Biochemist: Which surface of the target does the binder cover?

Structural biologist: The target is an N-acetyltransferase domain-containing protein from Actinomycetota. The binder, a nanobody, covers a helix face, an adjoining loop and several strands, where hydrophobic patches lie among acidic side chains.

Biochemist: The target sequence is: MRGFIHLANCDSMIGTDGGIMLKGELVYLVPLDIANAETARAWINDPEVNQWLLSGQNPVSREGERAFYLADETDRAAGSAYRFEIHVAEDDRYIGNCGIEQVDRTHRHAEIGICIGSLPDQNRGFGRDTLVTLLRFGFDTLGLHRIAILANAENERAVHLYGSVGFTEVGREREVVFMRGKFRDHVVLDMLDREFRARYGE

The starting nanobody, our first template, is: QVQLQESGGGLVQPGGSLRLSCIASGRLLSRNSMGWFRQVPGKERTFVSGISSRGGLPYYVNSVKGRFTISRDRAKNTVYLQMNSLKPEDTAVYYCAAFWFFFGSMYWGQGTQVTVSS

A model of the two together, with the target as the first chain:
Amino acid sequence: MRGFIHLANCDSMIGTDGGIMLKGELVYLVPLDIANAETARAWINDPEVNQWLLSGQNPVSREGERAFYLADETDRAAGSAYRFEIHVAEDDRYIGNCGIEQVDRTHRHAEIGICIGSLPDQNRGFGRDTLVTLLRFGFDTLGLHRIAILANAENERAVHLYGSVGFTEVGREREVVFMRGKFRDHVVLDMLDREFRARYGE
Amino acid sequence: QVQLQESGGGLVQPGGSLRLSCIASGRLLSRNSMGWFRQVPGKERTFVSGISSRGGLPYYVNSVKGRFTISRDRAKNTVYLQMNSLKPEDTAVYYCAAFWFFFGSMYWGQGTQVTVSS
């Protein structure tokens, strides 16, 4: 068996407990587990976290959070989205969520998102490692050509991080969300498969 | 900024049908999921059905699967809930909701009463 199967195709996607796991250098990504829903809900209702969310700051109820988990199950089965919990490899600590959304198999593009909800775990390289891990899954496993990411234009740290990972700014969605008394812009960035492979290839 | 307005509620006999509509306005509609929740007096609002943003499929709780159909007209920013084979236990106030992936906010409509008399 071992000599007849190229395990490199599966190593980054095979979990220790029989589930799917994407391995990074500092983090690993596993499918969403509803047992963690209250932790995730506490993050998204925290003003220090939700001030940067693309969709605004209205609170999320338990049933609202449960609806996201039902959506995730359905979207994964359809191949239209793949969402993950972010865990620190060293101590298994659950620190945020990420995923690939709006997967288009015909044109081979998608959008990704990331939220490190645990504030003490921000700015420690976990976000960068998550993005690279997720990009590898999108480009190598899903066979995508283009992956986009959006940020609140005022979130200078996120915009800087995305640039340092290798994303290119391609536009701005002007005044797209109303938050904290005024309209805010989103910056749109993307990366092409050949750019990913040039930067992170073997 | 996201505003939701439901319509289509009413009184119907068991086995009957109703179609709920929800018109959404705002700038972030292309990236949101939309759906329906319902509330019986004295109980928490519970999820009924949703439809994800672009490329997603509809999803339902088990108690309505096969009887309810959710659909979305993106050109009109409208979500519909076709409710067939209605039962007395479907009696509730139905709320339209818009919600976002990756820890998004939730936005609610005003609610529309559905009463299935028995």

Structural biologist: Numbering is sequential along each chain, without an antibody scheme. Every structure and every effect on binding here is computed, not measured.

Biochemist: What does Y59N/F102M/Y107M do to the nanobody?

Structural biologist: Predicted affinity falls, so the template stays. In CDR2, N59 gains a hydrogen bond to target D75 but gives up the tyrosine's packing against L70 and A71. In CDR3, M102 trades target G99 and E101 for N97 and I114, while M107 loses a hydrogen bond to target S55. The pose shifts, perhaps through lost aromatic packing.

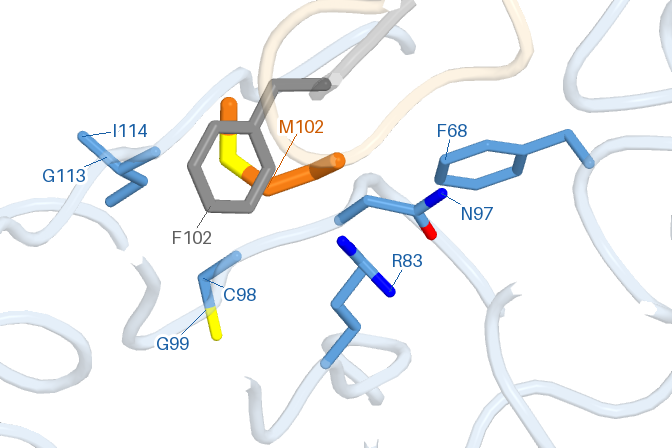
F102M near target N97, C98 and G113, with the old side chain gray, the new one orange and target residues blue. The close-ups each come from a single predicted structure, whose polar contacts are dashed; the discussion ignores those that don't recur across predictions.

Biochemist: And L28K/F99L?

Structural biologist: It is expected to be a much weaker binder, with no reliable pose. CDR1's L28 lies against target V176, V177 and H186, probably a poor place for a charge, although F99L may also disturb packing on target A67.

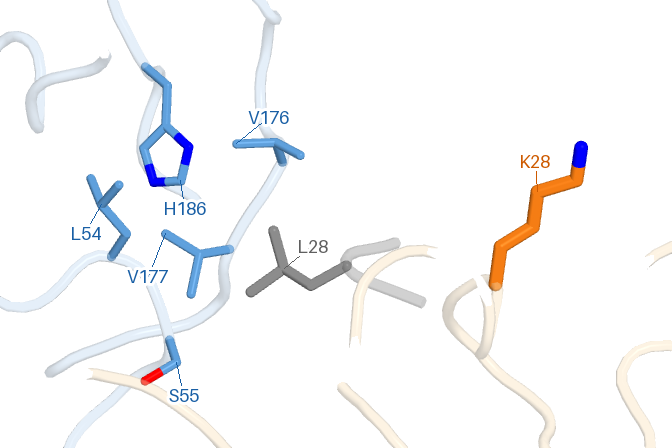
L28K, laid onto the template's pose, near target V176, V177 and H186.

Biochemist: What about Y59F/M106F?

Structural biologist: Predicted affinity rises, and this becomes the template. F59 keeps the tyrosine's contacts with target L70, A71 and T74. F106 retains the backbone hydrogen bond to target N58 and packing on V60 and G64, and adds F68. That aromatic contact plausibly helps, though the mutations are not separated.

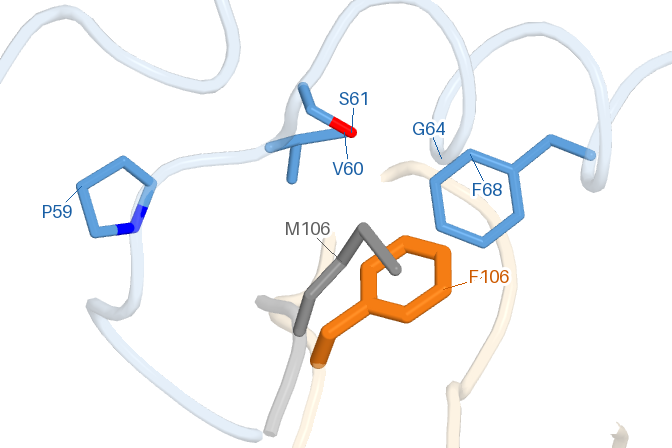
M106F beside target V60, G64 and F68.

Biochemist: How does F99Y/W100S/G104R fare?

Structural biologist: It is predicted to be very harmful, and is dropped. R104 forms a salt bridge with target E65, but S100 loses the tryptophan's contact with L54, and Y99 moves from A67 and F68 to A71. The pose shifts, pulling the binder's framework F37 off target E63 and G64.

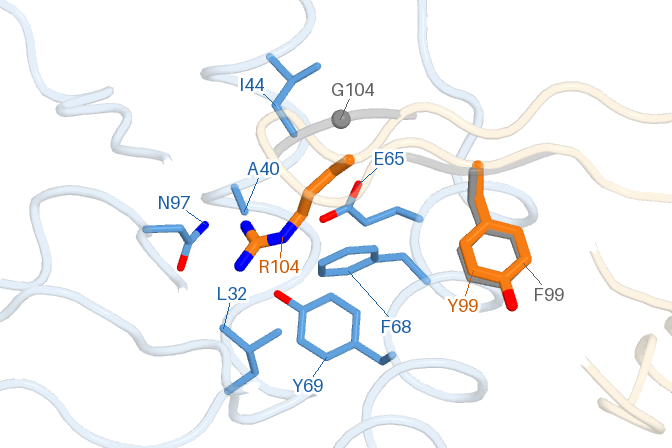
G104R and F99Y near target I44, E65 and F68, with the template laid onto the new pose.

Biochemist: And R27F/S52K/F102M/G104L?

Structural biologist: Predicted affinity falls sharply, and the placement becomes uncertain. The template's R27 hydrogen-bonds to the backbone of target R174, which a phenylalanine side chain cannot do, and its S52 bonds to target D75. Any of the four mutations could be responsible.

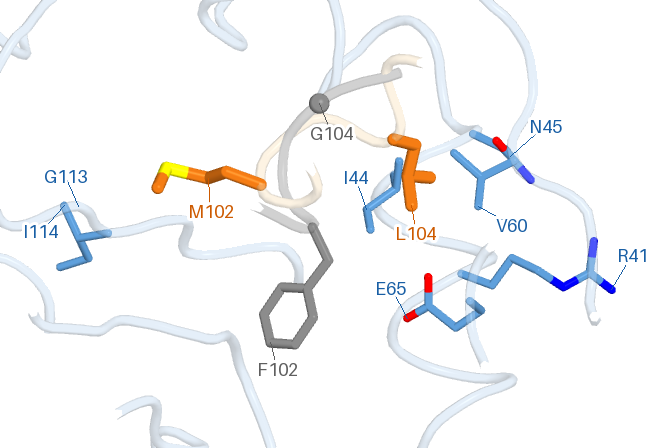
F102M and G104L, laid onto the template's pose, near target I44, V60 and G113.

Biochemist: What happens with S30D/G56V/L57K?

Structural biologist: A far weaker binder is expected. None of the new residues holds a steady contact. CDR2 loses both L57's packing on target T74 and S52's hydrogen bond to D75, suggesting that this loop comes away from the helix.

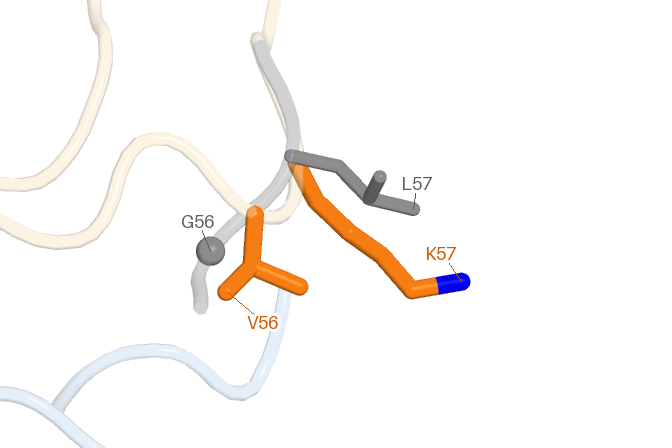
G56V and L57K, with the template laid onto the new pose and no target residue close enough to draw.

Biochemist: And R31E/F59S/F103S/S105T?

Structural biologist: The set is predicted to be strongly harmful, leaving no trustworthy pose. CDR1's R31 forms salt bridges with target E111 and E173, which glutamate would probably repel. The serines also remove rings that rest on the target's helix and against its L53, N97 and C115.

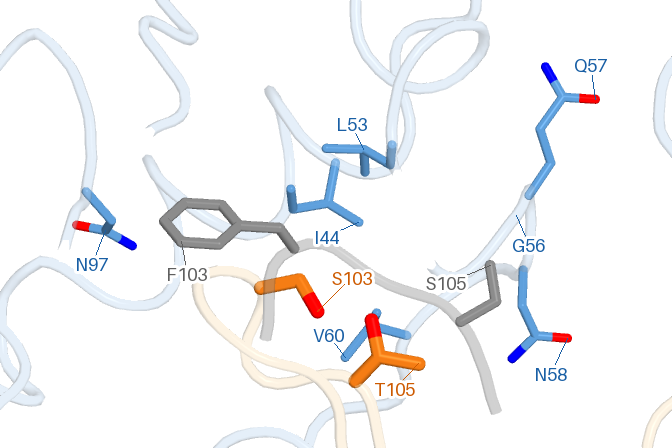
F103S and S105T near target L53, G56, N58 and N97.

Biochemist: What about F102L/G104R?

Structural biologist: Predicted affinity falls, so the template is unchanged. L102 touches target C98 and G113 instead of N97. R104 reaches target I44 and F68 and pairs with E65, but its neighbour S105 loses hold of target N58. That loss may outweigh the salt bridge.

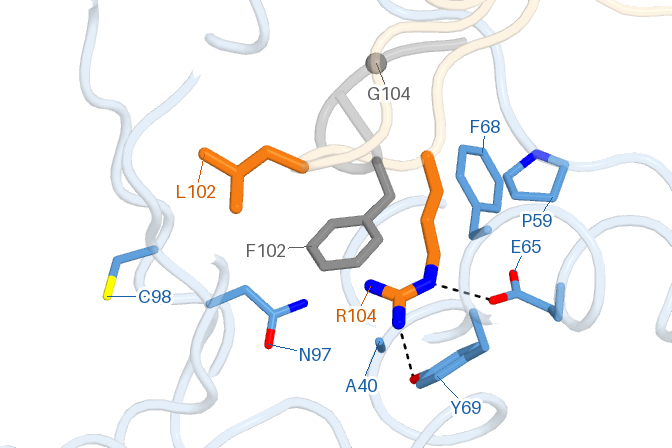
F102L and G104R near target E65, F68 and C98.

Biochemist: How about R27M/R31Y/S53L?

Structural biologist: It is expected to bind far more weakly, and finds no dependable placement. The template's S53 only grazes target Q102, so the likelier cause is removing both CDR1 arginines from an acidic region.

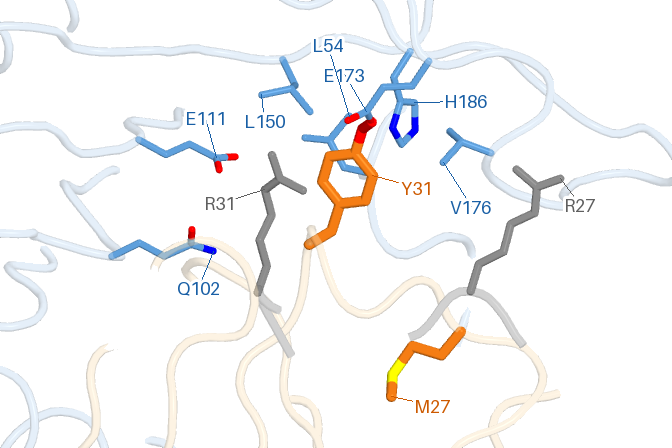
R31Y and R27M near target E111, E173 and V176.

Biochemist: And R31N/F99M/W100K?

Structural biologist: Predicted affinity falls steeply. N31 touches target Q102 but loses the salt bridges to E111 and E173. In a shifted pose, the binder's K100 and R27 both pair with E111, while R27 leaves target V176. Supplying the charge from elsewhere apparently does not compensate.

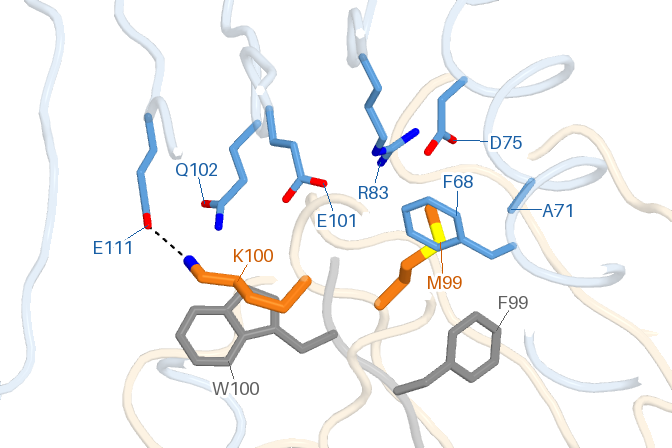
F99M and W100K near target F68, A71 and E111.

Biochemist: What does R27K/P58L/F99V do?

Structural biologist: It is predicted to be very harmful, with the pose unresolved. Lysine keeps the charge but may not reproduce arginine's hydrogen bond to the target backbone. Valine offers less surface to target A67 and F68, and losing proline could loosen CDR2.

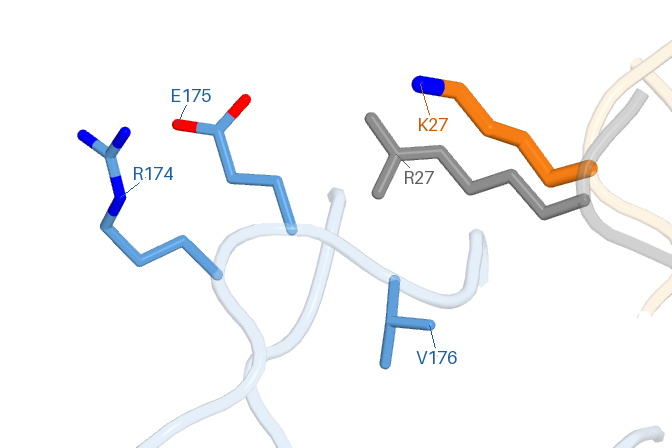
R27K, laid onto the template's pose, beside target R174, E175 and V176.

Biochemist: And R31P/F59W/F103Y/F106D?

Structural biologist: A much weaker binder is expected, with no credible pose. Proline removes R31's salt bridges, and aspartate puts a charge where F106 meets target V60 and F68. Those likely costs obscure whether the other aromatic swaps are tolerated.

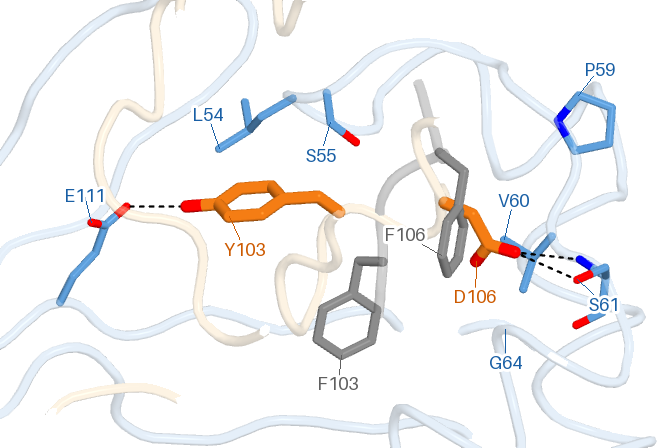
F103Y and F106D near target L54, V60 and G64.

Biochemist: What about S105D/F106L?

Structural biologist: Predicted affinity falls a long way, and the placement is unreliable. The template's S105 hydrogen-bonds to the backbone of target G56, Q57 and N58, a snug site that may not accept a carboxylate. Leucine may also lose the ring's contact with target F68.

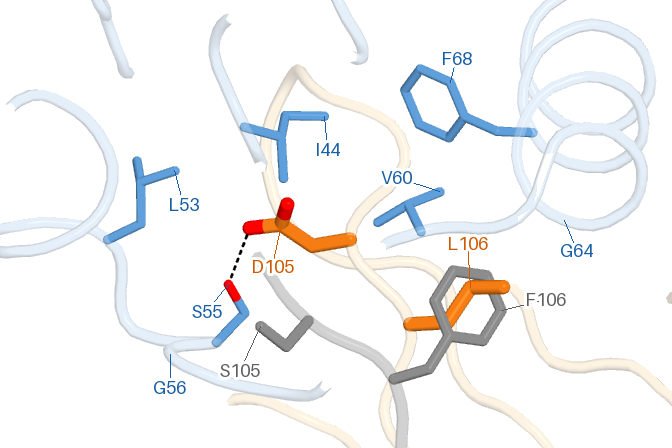
S105D and F106L near target G56, V60 and F68.

Biochemist: And G56A/S105Q?

Structural biologist: This pair is predicted to be severely harmful, again without a convincing pose. Glutamine may be too long for the serine's site, which fits the other replacements there. But CDR2's G56, which skims target D75 and S80, may itself need glycine's flexibility.

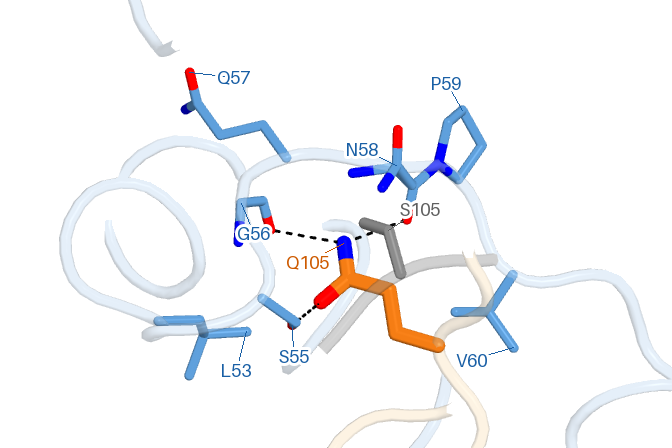
S105Q beside target G56, Q57 and N58.

Biochemist: How does S33D/F59Y/F102L fare?

Structural biologist: It is expected to be a stronger binder and becomes the template. Y59 keeps its helix contacts, and L102 adds target C98 to N97. The binder's F103 gains a backbone hydrogen bond with target L54 and packing on E101 and G113, so CDR3 may sit better. The contacts show no benefit from D33, which lies near the like-charged target D75, while S52's bond to D75 disappears.

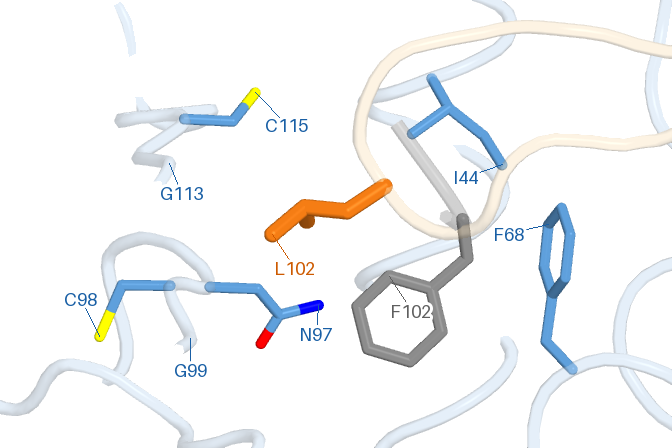
F102L near target N97, C98 and G113.

Biochemist: And N32H/F99Y/W100S/G104R?

Structural biologist: Predicted affinity rises, and the variant is carried forward. Y99 stays on target A67 and F68, and R104 lies against I44 and L53 without the E65 salt bridge. The binder's F101 gains target N97, and L102 moves to target G99 and E101. S100 contacts little, and H32 nothing steadily. The same three CDR3 mutations were predicted to be very harmful earlier, so their effect appears to depend on the changed template, on H32, or on both.

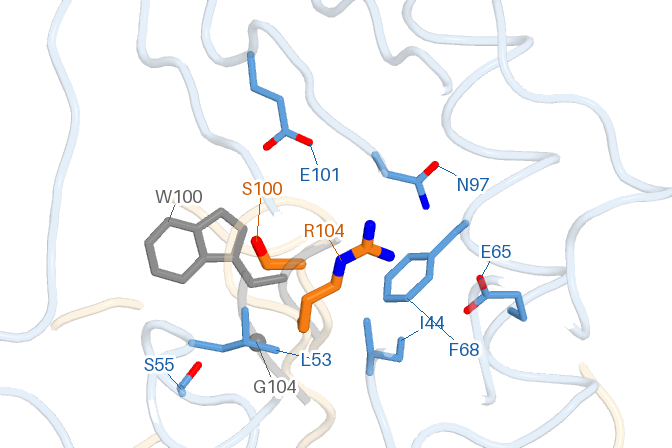
G104R and W100S near target I44, L53, F68 and E101.

Biochemist: Which design is best overall?

Structural biologist: That last variant, which differs from the start by N32H/S33D/F99Y/W100S/F102L/G104R/M106F. Its predicted affinity is far higher, and its modelled interface is confident.

Its sequence is: QVQLQESGGGLVQPGGSLRLSCIASGRLLSRHDMGWFRQVPGKERTFVSGISSRGGLPYYVNSVKGRFTISRDRAKNTVYLQMNSLKPEDTAVYYCAAYSFLFRSFYWGQGTQVTVSS

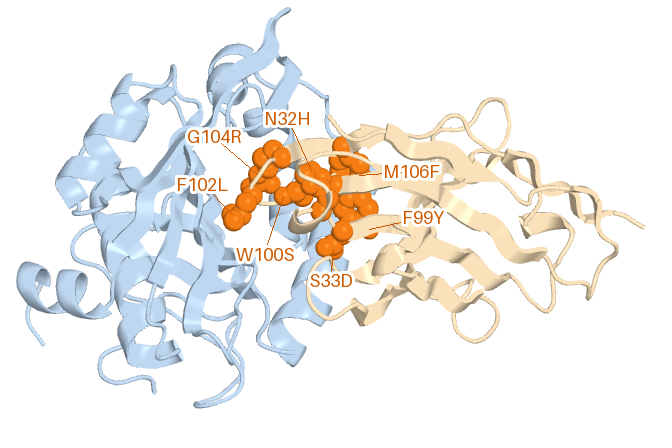
The final complex, with the target pale blue, the binder pale orange and side chains that differ from the start as orange spheres.

Biochemist: So what does this target want from a binder?

Structural biologist: In CDR1, the predictions favor R31 against target E111 and E173, R27 bonding to the backbone of R174 and E175, and hydrophobic L28 on V176. Along the target's helix they favor aromatic rings: framework F37 and F47, tyrosine or phenylalanine at 59 and 99, and F106 against V60 and F68. CDR2 adds L57 on target T74 and R54 paired with target D104.

In CDR3, they favor hydrophobic F101 and L102 against the strands and F103 on target L54 and S55. Arginine at 104 suits only the final context, where it meets target I44 and L53. Serine is the safest choice at 105, although its early hydrogen bonds do not feature in the final interface.

They disfavor removing the CDR1 arginines, putting charges at 28, 57 or 106, shrinking 59 to a small polar residue, and enlarging 105. Mutations always come in groups here, so each preference is an inference.